Interviewer: The target is a DUF2171 domain-containing protein from Moraxellaceae: MDLAEQLAVFAEKGNQQRIHLTDGRTLQGWIMEIREDDLLMSTGFSEKQGKDDWIPFTSIHLDQLQYWDTQQSLWAPFTIDPQ

The starting nanobody, numbered sequentially along the chain, is: EVQLVESGGGLVQPGGSLRLSCAASGRVSRIRMMAWYRQAPGKGRELVAGILGSRIEVYADSVKGRFTISRDNAKNTLYLQMNSLRPEDTAVYYCAAGLNIYFGPLVRDPEYWDYWGQGTLVTVSS

Computed backbone of the complex, before any changes:
Amino acid sequence: MDLAEQLAVFAEKGNQQRIHLTDGRTLQGWIMEIREDDLLMSTGFSEKQGKDDWIPFTSIHLDQLQYWDTQQSLWAPFTIDPQ
Amino acid sequence: EVQLVESGGGLVQPGGSLRLSCAASGRVSRIRMMAWYRQAPGKGRELVAGILGSRIEVYADSVKGRFTISRDNAKNTLYLQMNSLRPEDTAVYYCAAGLNIYFGPLVRDPEYWDYWGQGTLVTVSS
């Protein structure tokens, strides 16, 4: 399963996703679209103020992916299989 | 260029079963999503079931528990197993393929699918 497909599985986890970028930003929202080398993330979910950003995969800390686990009410990690 | 060819439609009694196939050819390595849509007379196309990426399955509420989508990657063929068929399942069934992965309501919008087959007719009648 390539990186884009693993990120698609991540995009289906929880009702929100959280990613940490190499420039230090943390983005929280939901993933709307995945392309070969980037993804579209909508932020402002809790504020209802949408902001869509195209995020290159290379700008993401792939070892720090998190999703909101509504059953446990916590941010749970998601693990990418290194390829 | 991707070509999609559906088969397996036909006439079946209520409660019966049918299996649809969609053979994909051409540049199939670029396909990221595949789905079955259907169009009943006088209605628009609606999503029946889809596979997003390699393993994310989505279903219309009206078919959950009765229909199963699957894919044979070696044959580049998408399947729809339809059990417990009802007259309201009567429609032309279309295979669709997409080059990107979309989530949420976008998956149910036909404009977000890049390639379409010709359709295969399923009639459920006594």

Designer: All the structures and mutation effects we discuss are computed predictions rather than measurements.

Interviewer: What is the verdict on R to G at position 32, in the binder's CDR1: tighter, looser, or the same predicted binding?

Designer: Far looser, by the prediction. R32 forms salt bridges with the target's D2 and E5, and with glycine the nanobody cannot be placed on the target with confidence. That acidic patch probably needs a positive partner, so R32 stays.

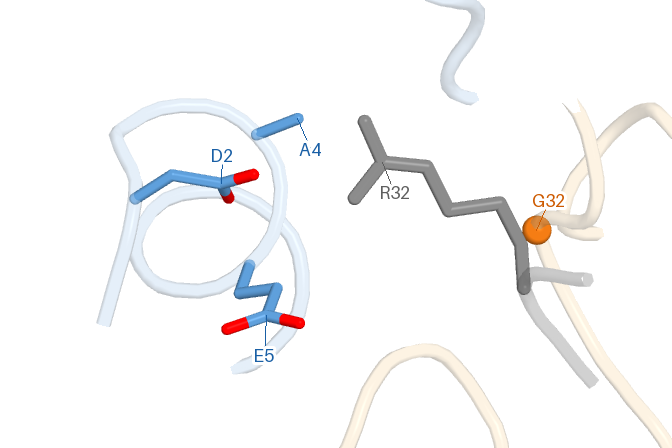
R to G at position 32, with the old side chain in gray, the new residue in orange, and target residues D2, A4 and E5 in blue. Each close-up shows one of several predicted models, with close polar atoms joined by dashes; the description keeps to bonds found in a majority of the models.

Interviewer: Is it true that S to Q at position 54, in CDR2, would leave binding unaffected?

Designer: Yes, predicted binding is essentially unaffected. Serine hydrogen-bonds to E5 on the target's helix, while glutamine rests against E5 and makes a backbone hydrogen bond to it. The arrangements seem about equally useful, and S54 remains.

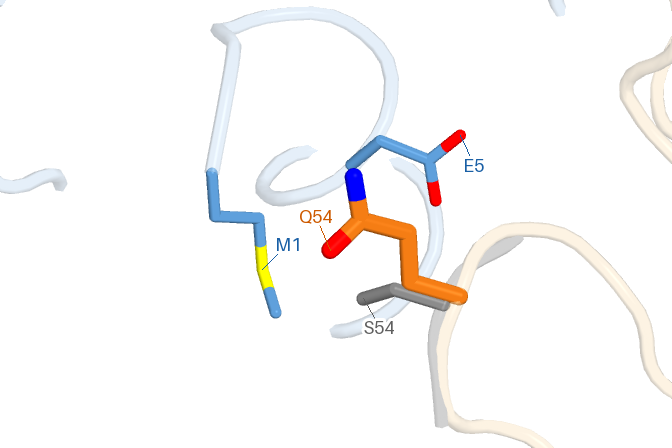
S to Q at position 54, beside target residues M1 and E5.

Interviewer: Does I to E at position 101, in CDR3, bring about stronger binding?

Designer: No, predicted binding weakens sharply. I101 touches the target's A8 and pairs backbone to backbone with its I34, whereas the glutamate variant has no reliable placement. Burying a charge among those nonpolar residues is probably costly, and the mutation is dropped.

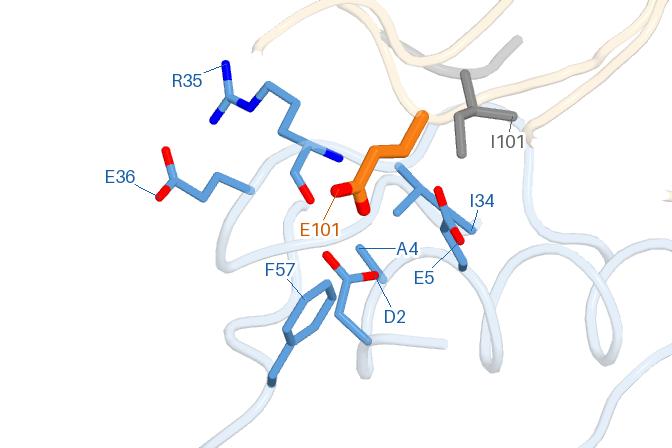
I to E at position 101, laid onto the earlier design's pose, near target residues including A4, E5, I34 and E36.

Interviewer: And I to M at position 101: tighter, looser, or the same?

Designer: Tighter in the prediction, so this becomes the working design. Methionine keeps the A8 contact and the backbone bond, and also packs against the target's A4 and I34. Its long, flexible side chain may better fill the space between helix and strand. Elsewhere, binder residues I56, F103 and L106 gain contacts with target residues V9, E33 and M32, respectively.

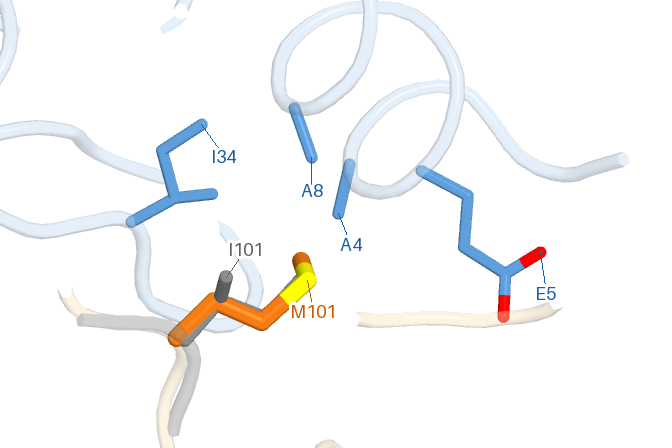
I to M at position 101, among target residues A4, E5, A8 and I34.

Interviewer: Would R to V at position 55, in CDR2, leave binding unaffected?

Designer: No, it is expected to rise greatly, and V55 joins the working design. Both side chains lie against the target's M1, so the contacts don't explain the gain. A compact hydrophobic residue may simply suit that methionine better than a long charged one.

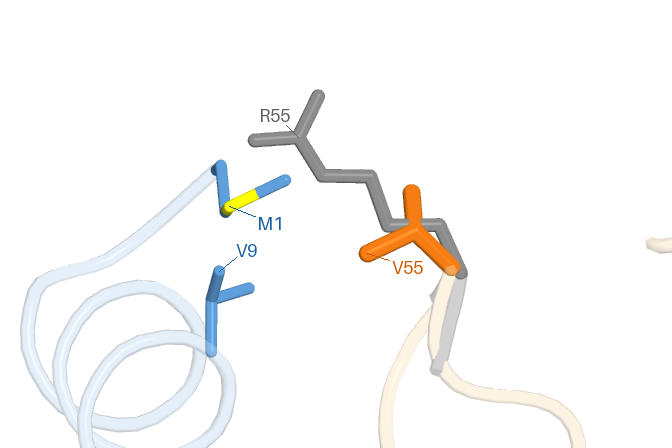
R to V at position 55, with target residues M1 and V9.

Interviewer: With V55 in place, does M to I at position 101 strengthen binding?

Designer: No, modelled binding weakens greatly, so M101 stays. Isoleucine retains the backbone bond and the contact with the target's A8, but stops packing against A4 and I34. The binder's S54 also loses its backbone bond to E5, its I56 leaves V9, and its F103 trades E33 for M32. The shorter, branched side chain apparently lacks methionine's reach.

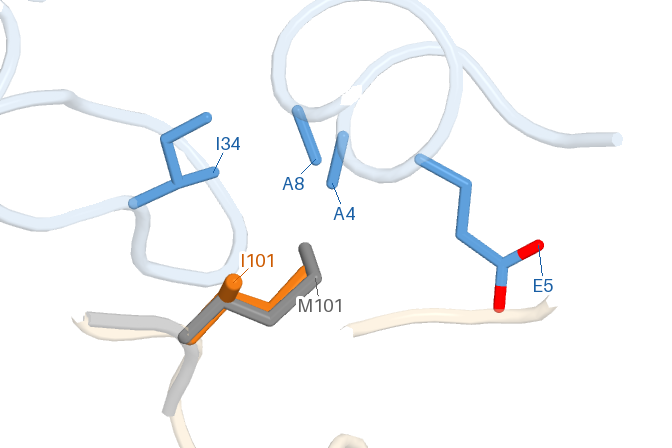
M to I at position 101, among target residues A4, E5, A8 and I34.

Interviewer: What is your verdict on Y to K at position 112, in CDR3?

Designer: Tighter binding is predicted, and K112 is carried forward. Neither residue makes a lasting contact with the target, so the contacts offer no explanation. Extra positive charge might complement this acidic target from a distance, but that is conjecture.

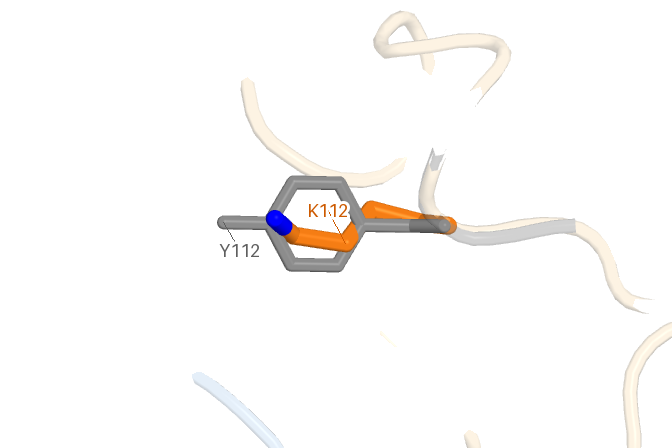
Y to K at position 112, with no target residue close enough to be drawn.

Interviewer: Is binding unaffected by R to D at position 32?

Designer: No, predicted binding drops steeply. In the working design, R32 forms a salt bridge with the target's D2, and with aspartate no dependable bound structure emerges. The mutation presumably replaces attraction with repulsion. Like the glycine variant, it argues for a positive charge here, and R32 is kept.

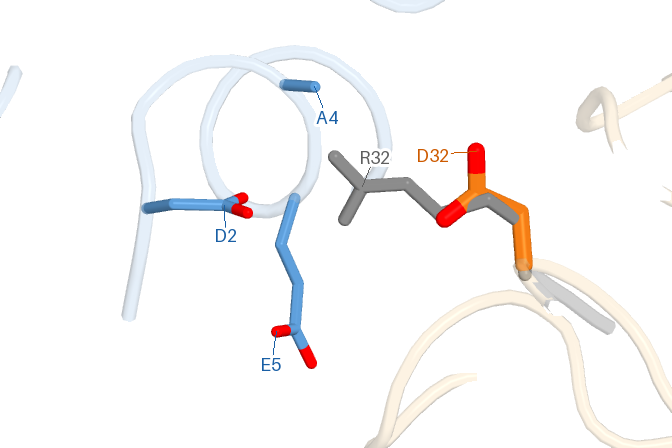
R to D at position 32, near target residues D2, A4 and E5.

Interviewer: Does S to Y at position 54 give stronger binding than the working design?

Designer: No, computed binding weakens, so serine stays. Tyrosine leans on the target's E5 but gives up the hydrogen bonding to it, and a new salt bridge from the binder's R32 to E5 doesn't compensate. Since glutamine keeps a hydrogen bond and is tolerated, that bonding seems to be what matters.

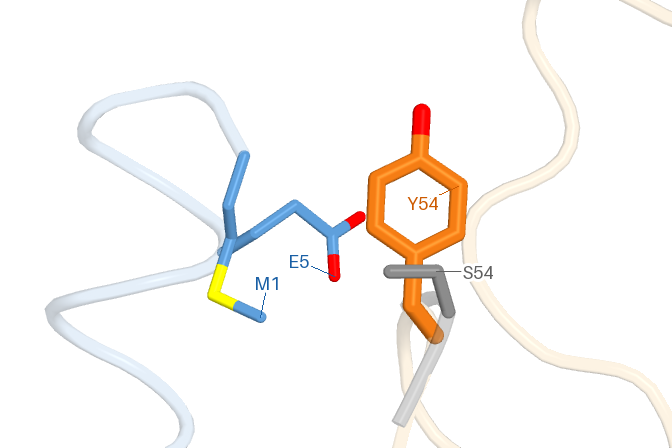
S to Y at position 54, beside target residues M1 and E5.

Interviewer: Tighter, looser, or the same for G to L at position 104, in CDR3?

Designer: Much looser in the prediction, and G104 is retained. Glycine only grazes the target's E12 and W30. Leucine finds no stable contact, and the binder's neighboring P105 comes away from W30. The loop may need glycine's small size or its unusual backbone freedom here.

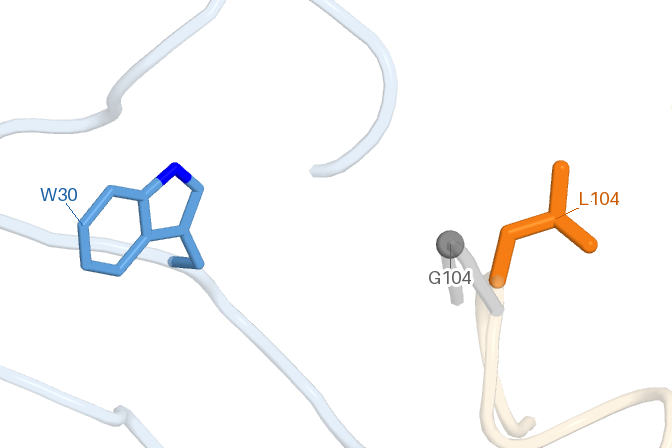
G to L at position 104, with target residue W30.

Interviewer: Is it true that Y to H at position 102, in CDR3, would make no difference?

Designer: No, binding is expected to drop. Tyrosine both lies against the target's E33 and hydrogen-bonds to it, while histidine keeps only the packing. The shorter side chain probably cannot put a donor where tyrosine's hydroxyl sits. Y102 stays.

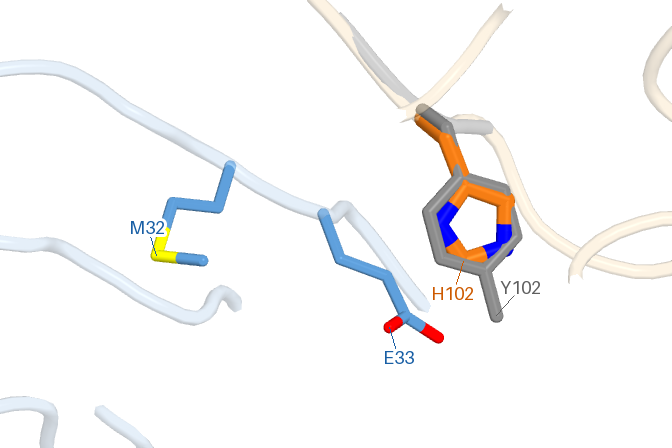
Y to H at position 102, beside target residues M32 and E33.

Interviewer: Does G to E at position 53, in CDR2, bring about stronger binding?

Designer: No, predicted binding is far weaker, so G53 remains. Glycine just brushes the target's E5, whereas glutamate presses a like charge against it, and the binder's S54 loses its hydrogen bonding to E5. Repulsion and crowding could both contribute.

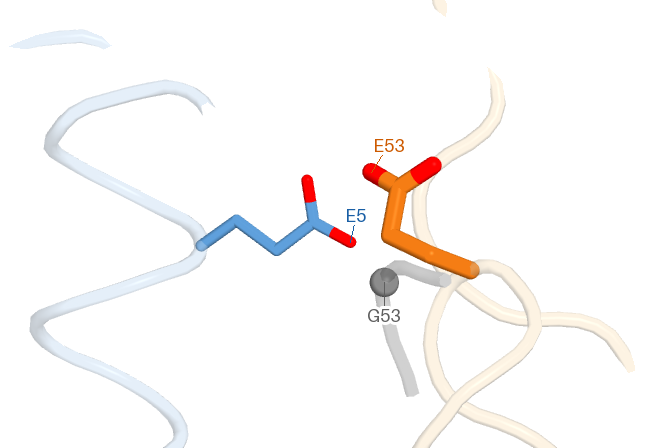
G to E at position 53, next to target residue E5.

Interviewer: How do you judge F to V at position 103, in CDR3?

Designer: Far looser, as modelled. Phenylalanine spans the target's helix at A8, A11 and E12 and its strand at I31, E33 and I34. Valine keeps the backbone bond to the target's M32 but packs only against A11, E12 and M32. The binder's M101 picks up E5, while its P105 loses W30. Valine looks too small to fill this groove, so F103 stays.

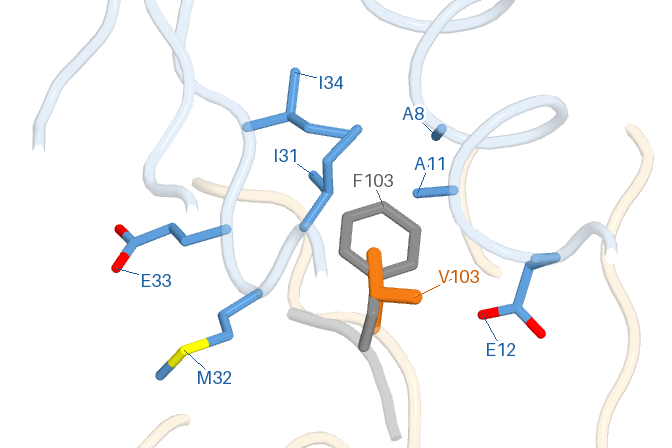
F to V at position 103, among target residues A8, A11, E12 and I31 through I34.

Interviewer: Would Y to R at position 102 leave binding as it is?

Designer: No, predicted binding falls. Arginine still lies against the target's E33 and replaces the hydrogen bond with a salt bridge. The binder's R32 and M101 gain contacts with E5, and its N100 with E33, but its S54 loses the backbone bond to E5 and its I56 leaves V9. The charge pairing may come at the expense of overall fit, and tyrosine is kept.

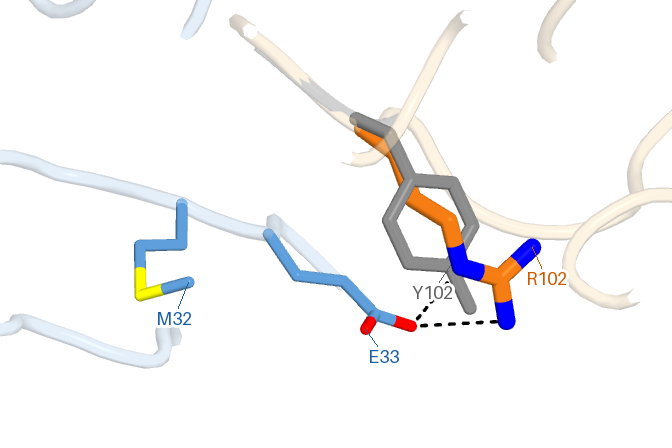
Y to R at position 102, beside target residues M32 and E33.

Interviewer: Does N to S at position 100, in CDR3, strengthen binding?

Designer: No, predicted binding roughly matches the working design, which keeps N100. Both residues hydrogen-bond to the target's E33, while the packing shifts from its R35 to E33. Either small polar side chain appears adequate.

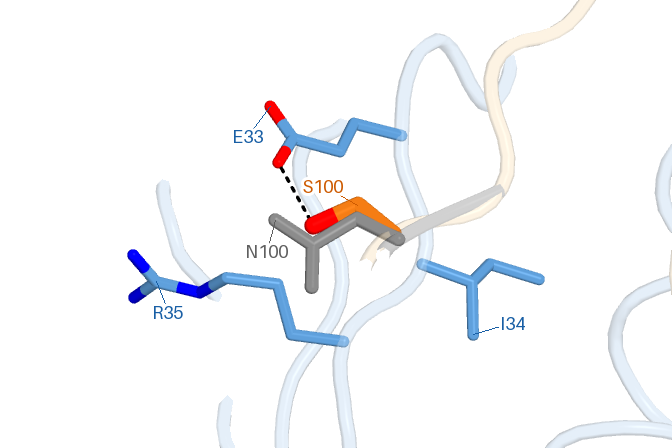
N to S at position 100, near target residues E33, I34 and R35.

Interviewer: What is the verdict on I to H at position 56, in CDR2?

Designer: Looser binding is predicted, so I56 remains. Isoleucine covers A8, V9 and E12 on the target's helix, but histidine touches only E12. The binder's V55 and P105 also part from M1 and W30, respectively. A polar ring seems a poorer match for this greasy stretch of helix.

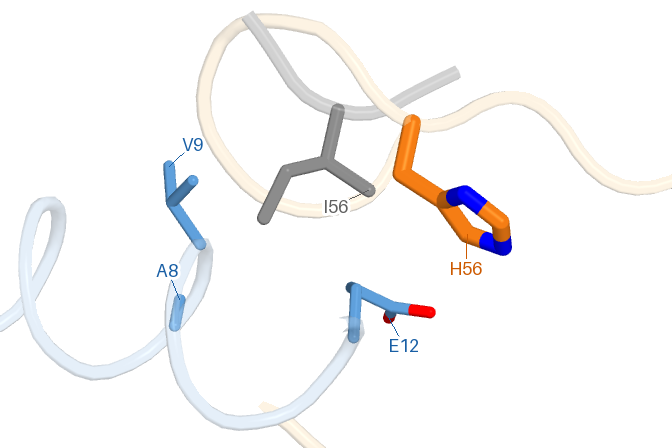
I to H at position 56, with target residues A8, V9 and E12.

Interviewer: Is it true that M to H at position 101 would leave binding unaffected?

Designer: No, computed binding drops a long way. Histidine keeps the backbone bond and the contacts with the target's A8 and I34, but misses A4. The binder's V55 loses M1 and its I56 loses A8 and V9, although its R32 gains a salt bridge with E5. A rigid polar ring probably fits less well than flexible methionine, which stays.

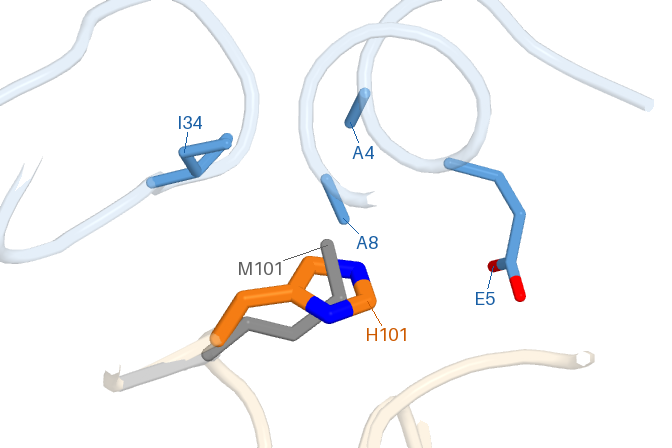
M to H at position 101, among target residues A4, E5, A8 and I34.

Interviewer: Does P to G at position 105, in CDR3, give stronger binding?

Designer: No, modelled binding is about the same, and P105 is kept. Proline rests on the target's W30, while glycine has no consistent contact. That packing therefore seems dispensable, so its loss is unlikely to explain the outcomes at binder positions 56, 103 and 104.

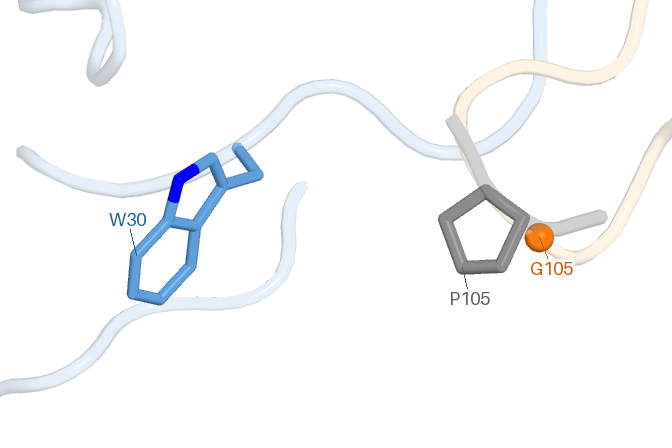
P to G at position 105, with target residue W30.

Interviewer: And Y to D at position 102: tighter, looser, or the same?

Designer: Far looser, according to the prediction. Tyrosine packs and hydrogen-bonds with the target's E33, whereas aspartate leaves the nanobody's placement uncertain. A short acid beside E33 probably sacrifices packing and adds repulsion, which would explain a larger penalty than with histidine or arginine. Y102 stays.

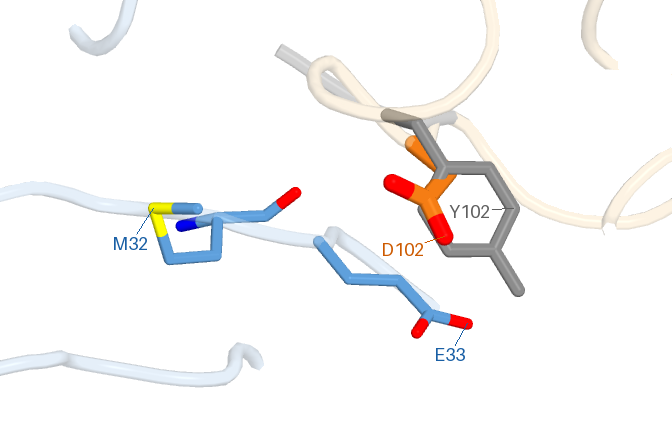
Y to D at position 102, beside target residues M32 and E33.

Interviewer: Which design comes out best overall?

Designer: The one carrying R to V at position 55, I to M at position 101 and Y to K at position 112. Its predicted binding is far better than the starting design's, and its interface is modelled with confidence.

Its sequence is: EVQLVESGGGLVQPGGSLRLSCAASGRVSRIRMMAWYRQAPGKGRELVAGILGSVIEVYADSVKGRFTISRDNAKNTLYLQMNSLRPEDTAVYYCAAGLNMYFGPLVRDPEKWDYWGQGTLVTVSS

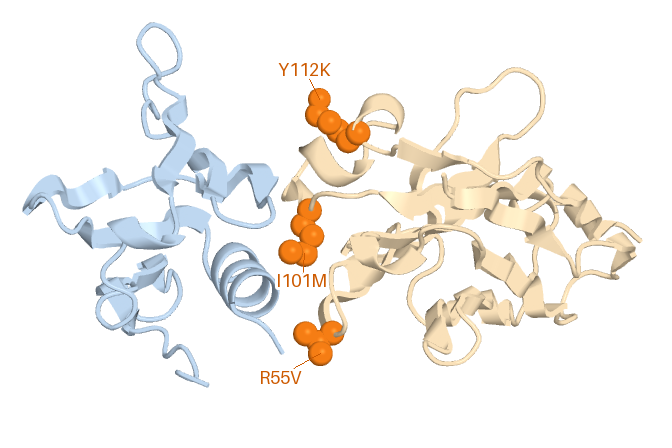
The whole final complex, with the target pale blue, the binder pale orange, and the side chains that differ from the start as orange spheres.

Interviewer: What does this target want from a binder?

Designer: The predictions favor hydrophobic side chains between the target's helix and strand: a large aromatic at binder position 103 and flexible methionine at 101, with backbone hydrogen bonds to the target's M32 and I34. Alongside, they favor aliphatic residues, with the binder's I56 on the helix and its V55 against the target's M1.

Around that core, they favor partners for the target's acids: positive R32 for D2, a hydrogen-bonding residue at 54 for E5, and tyrosine at 102 for E33. Lysine at 112 helps without an evident contact, while positions 100 and 105 tolerate the smaller residues tried.

They disfavor acidic residues at binder positions 32, 53, 101 and 102, histidine at 56, 101 or 102, shrinking R32 or F103, and adding bulk at G53 or G104. Even a new salt bridge can come with weaker predicted binding when existing packing or hydrogen bonds are lost.